# Substitutions in a minibinder against phosphohistidine phosphatase SixA

The target was phosphohistidine phosphatase SixA from Verrucomicrobiota.

Target sequence: MKLYFLRHGKADWPNWKGADDDRPLTKAGRKEVRMMAKFLVRLKVKPDLVLTSPLPRAAQTAAIAAEELGLKCLEEKSLAPDFGMAELKRLQKKHADKCLMLVGHEEDFSRVIAGLTKNEIKLAKAGVALVELKEPDSGKLRWLFPPKFSRVVSRFSG

Starting binder: DEEEEDREIERELYELLEEMDEFEKRVSSKELKNLSKDEKQKLVTKAMKKFWNKLERLFRRVRETDSEAIEILIMKAFEKLESLEEVMEEFLEQ

Every structure and outcome below came from a model's prediction, and none was measured in an experiment.

## The nonpolar face and its neighboring loop

F78->W, in the binder's helix 3, was computed to be strongly unfavorable. The tryptophan touched the same target residues as the phenylalanine: F39, L43, F145 and F149. However, binder M48 lost its contact with target F156, and binder E56 stopped packing against target R42. The larger ring may have fitted this nonpolar patch only at the expense of helix 2.

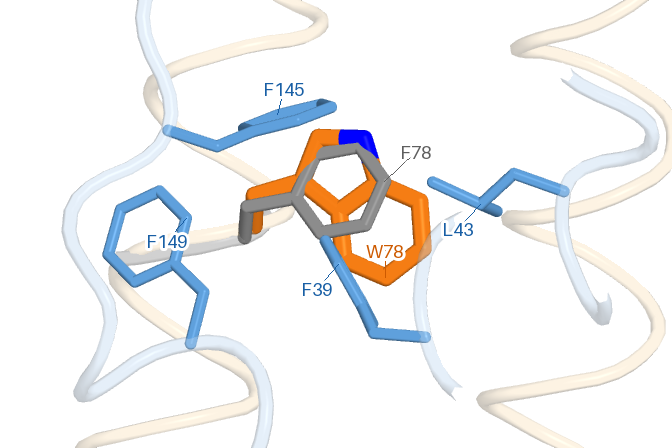
F78->W beside target F39, L43, F145 and F149, with the old side chain in gray, the new one in orange and target residues in blue. The close-ups each come from a single predicted structure, whose polar contacts are dashed; only those that persist from model to model count as bonds in the text.

M48->K, in helix 2, was inferior to the parent by the score. Both side chains lay against target F156, but lysine brought a charge to an aromatic surface that probably suited methionine better. Elsewhere, binder E89 gained a salt bridge to target R151, while binder E85 lost one to R155 and E56 lost its packing on R42.

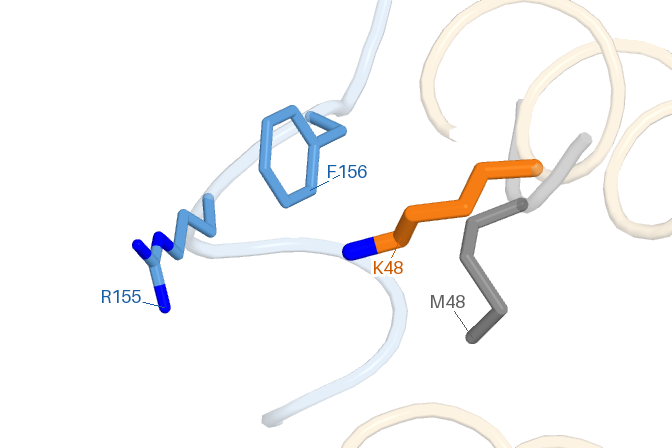
M48->K with target R155 and F156.

F59->I, also in helix 2, came out far inferior by the score. The parent's phenylalanine rested on target L43, W143 and F145, whereas the mutant could not be placed on the target with confidence. Isoleucine is shorter and branches near the backbone, so it plausibly could not replace a flat ring spanning those residues.

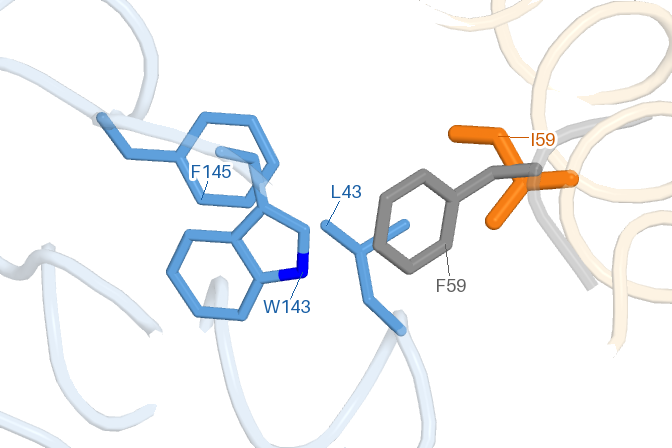
F59->I, overlaid on the parent's pose, with target L43, W143 and F145.

D66->Y, in the loop between helices 2 and 3, was computed to be highly unfavorable. The aspartate only grazed target K140 and R142, and the mutant had no reliable docked arrangement. Removing a negative charge near two basic residues may have hurt, as may the added bulk, but such light contact did not explain so large a drop.

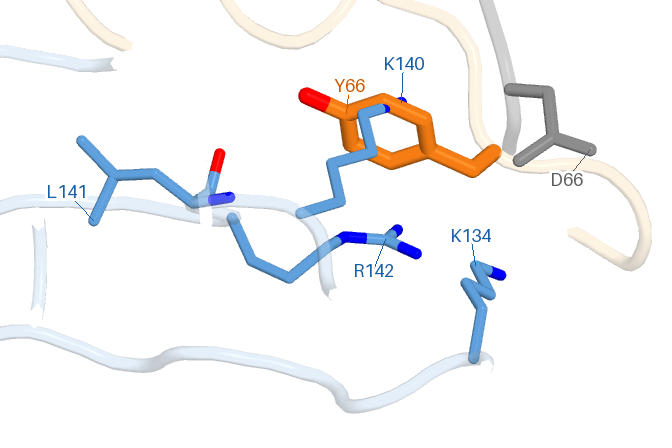
D66->Y, overlaid on the parent's pose, with target K134, K140, L141 and R142.

With F59->L, the mutant was again much inferior by the score. The ring's contacts with target L43, W143 and F145 gave way to an uncertain binding mode. Leucine suits a helix better than isoleucine does, so hydrophobicity and helix preference together appeared insufficient here.

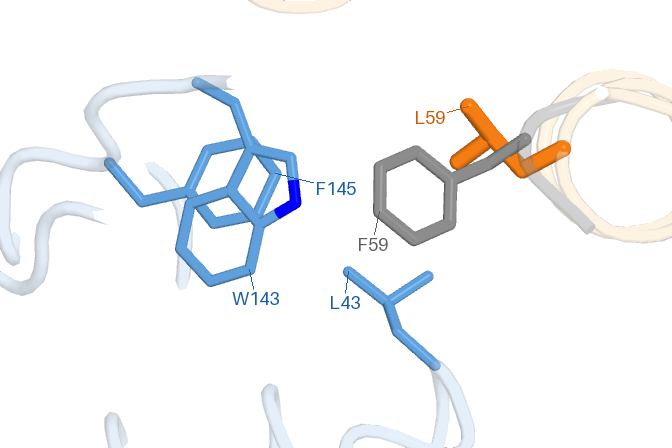
F59->L, superimposed on the parent's pose, with target L43, W143 and F145.

The helix 3 substitution L81->Y was computed to be very unfavorable. Leucine had made a compact nonpolar contact with target V152, and the tyrosine mutant yielded no trustworthy pose. A long, rigid ring with a polar tip may have been too much for that space.

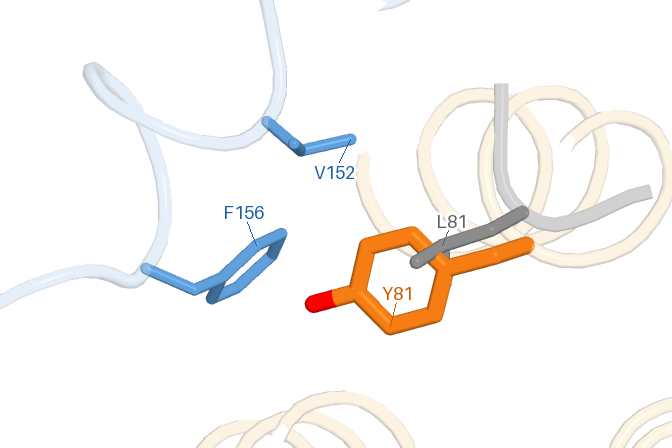
L81->Y with target V152 and F156.

## The basic edge alongside helix 2

R63->Q was superior by the score, and this mutant became the parent. The arginine, late in helix 2, had only brushed target R142, which carries the same charge. Glutamine made a backbone hydrogen bond with R142 and another hydrogen bond to target W143, and binder M75 gained packing on W143. A neutral polar side chain probably sat more comfortably beside this basic strand.

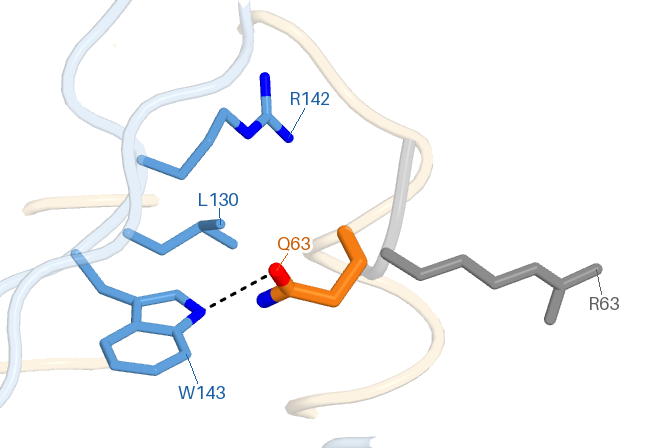
R63->Q with target L130, R142 and W143.

R60->A was computed to be favorable and was carried forward along with Q63. This helix 2 arginine had lain against target K44, putting two positive charges close together. Alanine made no persistent contact with the target, and M75 lost its packing on W143. The likeliest inference was that relieving repulsion was worth more than the contacts given up.

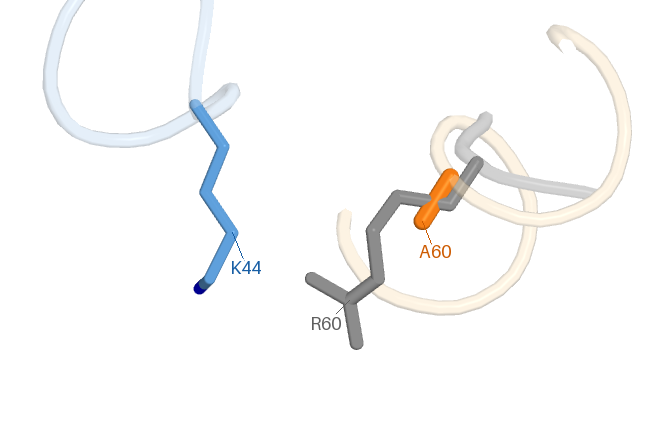
R60->A with target K44.

## Around the target's W143 strand

F59->N + E71->D was far inferior to the new parent by the score. Asparagine kept only target L43 of the phenylalanine's partners, while the helix 3 aspartate preserved the glutamate's salt bridges to target K140 and R142. The binder shifted on the target, and lost the M48 contact with R155 and the D66 salt bridge to R142. Earlier results made position 59 the main suspect, though the pair did not separate the two effects.

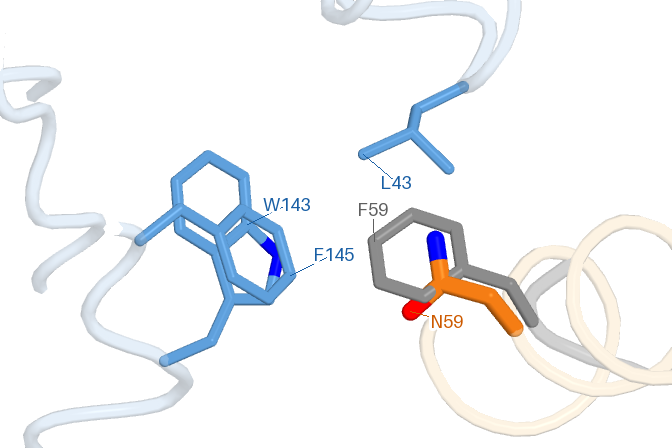
F59->N, from the double mutant, with target L43, W143 and F145.

F59->Y was computed to be unfavorable by a wide margin. Tyrosine retained the packing on target L43, W143 and F145 and added a hydrogen bond to W143. Binder V44 also gained target F156, and binder W52 gained V153 and S157, while M48 lost R155. These contacts did not account for the result, although burying a hydroxyl in a snug nonpolar site might have been costly.

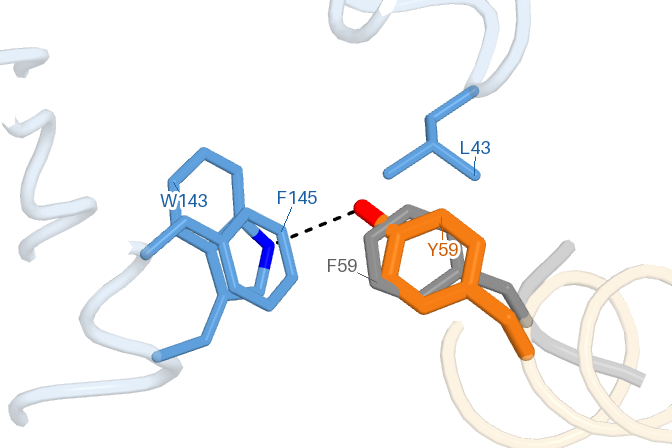
F59->Y with target L43, W143 and F145.

For K49->M + E71->Y, the outcome was inferior by the score. Methionine in helix 2 lay on target F156, as lysine had. Tyrosine packed against target R142 and W143 but gave up the glutamate's salt bridges to K140 and R142, and binder T65 lost its backbone hydrogen bond to R142. Farther away, V44 gained F156, W52 traded V152 for V153 and S157, and M48 lost R155. The lost charge pairing was a plausible cause, but neither substitution was tested alone.

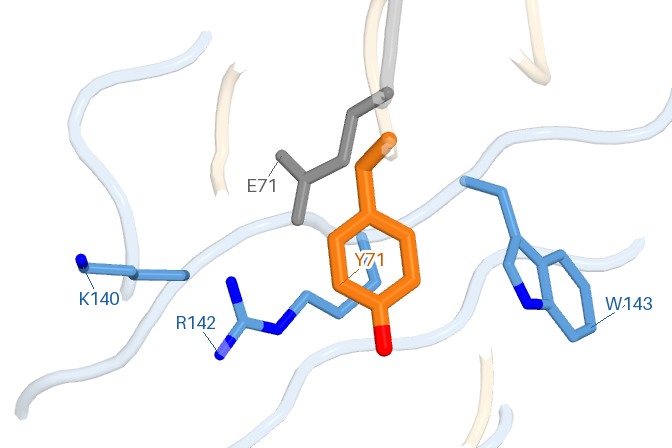
E71->Y, from the double mutant, with target K140, R142 and W143.

F59->V + E86->V was computed to be severely unfavorable, and no dependable complex emerged. In the parent, F59 had covered target L43, W143 and F145, while E86 in helix 3 only skimmed R151. A small valine at 59 fitted the pattern of the other aliphatic replacements, though removing the acid could also have contributed.

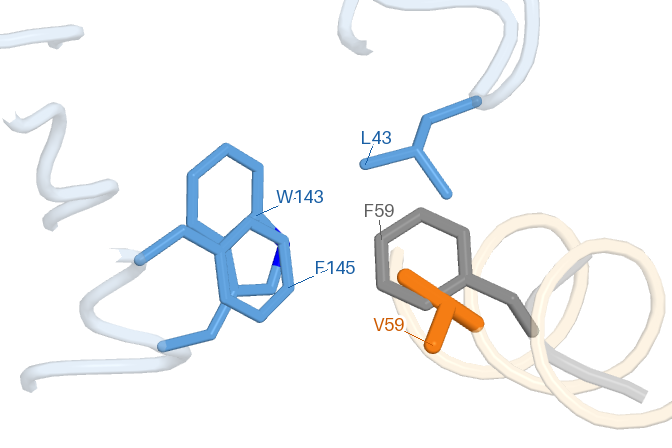
F59->V, from the double mutant, with target L43, W143 and F145.

E71->D + M75->Q, both in helix 3, proved superior by the score and gave the next parent. Aspartate kept the salt bridges to target K140 and R142 and also packed against R142. Glutamine exchanged methionine's contact with target F145 for a hydrogen bond to the backbone of L144, a natural partner for an amide.

Binder W52 also gained V153 and S157, and E56 gained a salt bridge to R42, while the M48 contact with R155 and the D66 bridge to R142 disappeared. The credit belonged to the pair. Still, D71 could evidently be accommodated, which pointed further toward N59 as the problem in the earlier double mutant.

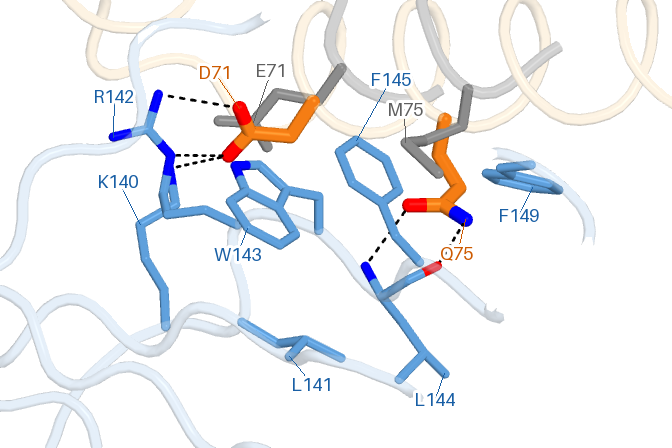
E71->D + M75->Q with target K140, L141, R142, W143, L144, F145 and F149.

F59->M was computed to be unfavorable against this parent. Methionine held on to target L43 but lost W143 and F145. Binder Q63 gained a hydrogen bond to the L43 backbone and E85 gained packing on R155, while E56 lost its packing on R42. The flexible chain apparently covered only part of the surface that the ring had filled.

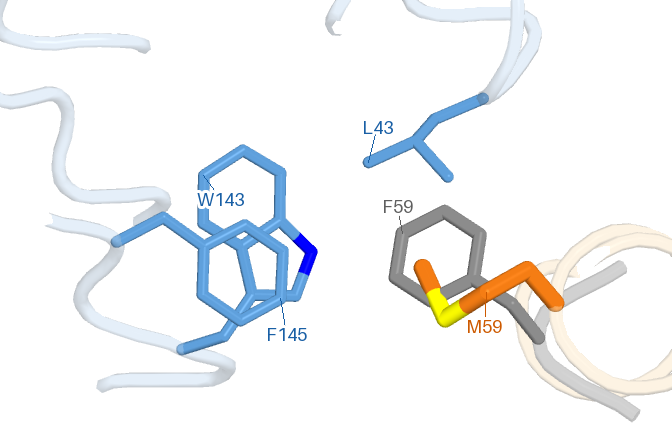
F59->M with target L43, W143 and F145.

## The target's C-terminal helix

E85->S, in helix 3, was about level with the parent by the score and was not kept. Glutamate had packed against target R151, V152 and F156 and formed salt bridges with R151 and R155, whereas serine touched only F156. Binder E82 gained V152 but lost its R151 bridge, E89 gained packing on R155, K49 lost F156, and W52 lost V152. Salt bridges at an exposed edge often contribute little, which might explain why losing them mattered so little.

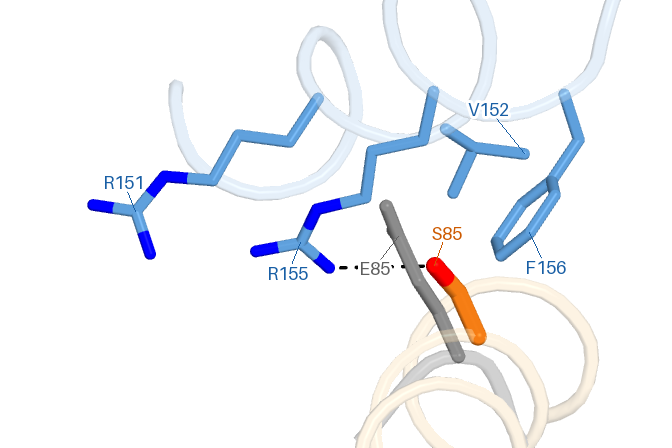
E85->S with target R151, V152, R155 and F156.

## What the target wanted from a binder

The best design carried R60->A + R63->Q + E71->D + M75->Q. It was far superior to the start by the score, and its interface was predicted with confidence.

Final binder: DEEEEDREIERELYELLEEMDEFEKRVSSKELKNLSKDEKQKLVTKAMKKFWNKLERLFARVQETDSEAIDILIQKAFEKLESLEEVMEEFLEQ

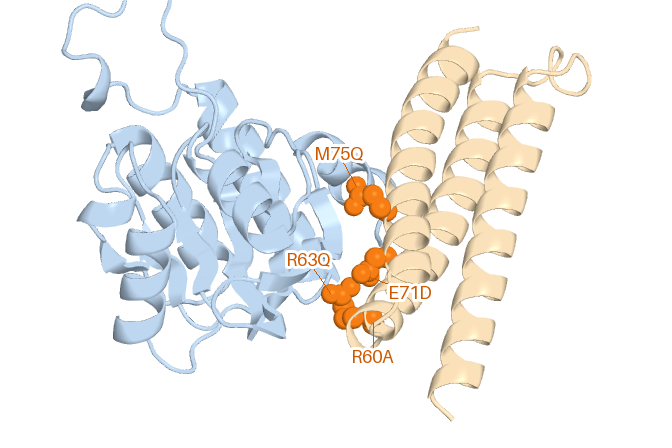
The final complex, with the target in pale blue, the binder in pale orange and the side chains that differ from the start as orange spheres.

The predictions favored a closely fitted nonpolar center. Binder F59 lay on target L43, W143 and F145, and every mutant that replaced it fell behind, even with tyrosine. Phenylalanine was preferred to tryptophan at 78, leucine to tyrosine at 81, and methionine to lysine at 48. Binder W52 also covered much of this face, though it was never varied.

Around that center, the predictions favored neutral or acidic side chains facing the target's basic residues: alanine at 60 near K44, glutamine at 63 near R142, and acids at 66 and 71 near K140. Glutamine at 75, reaching the L144 backbone, was favored in combination with D71. The helix 3 glutamates paired with target R151 and R155, although E85 appeared dispensable.

The things to avoid, by these predictions, were positive charges facing target K44 and R142, bulkier rings at 78 and 81, tyrosine in the loop at 66, and anything tried in place of phenylalanine at 59.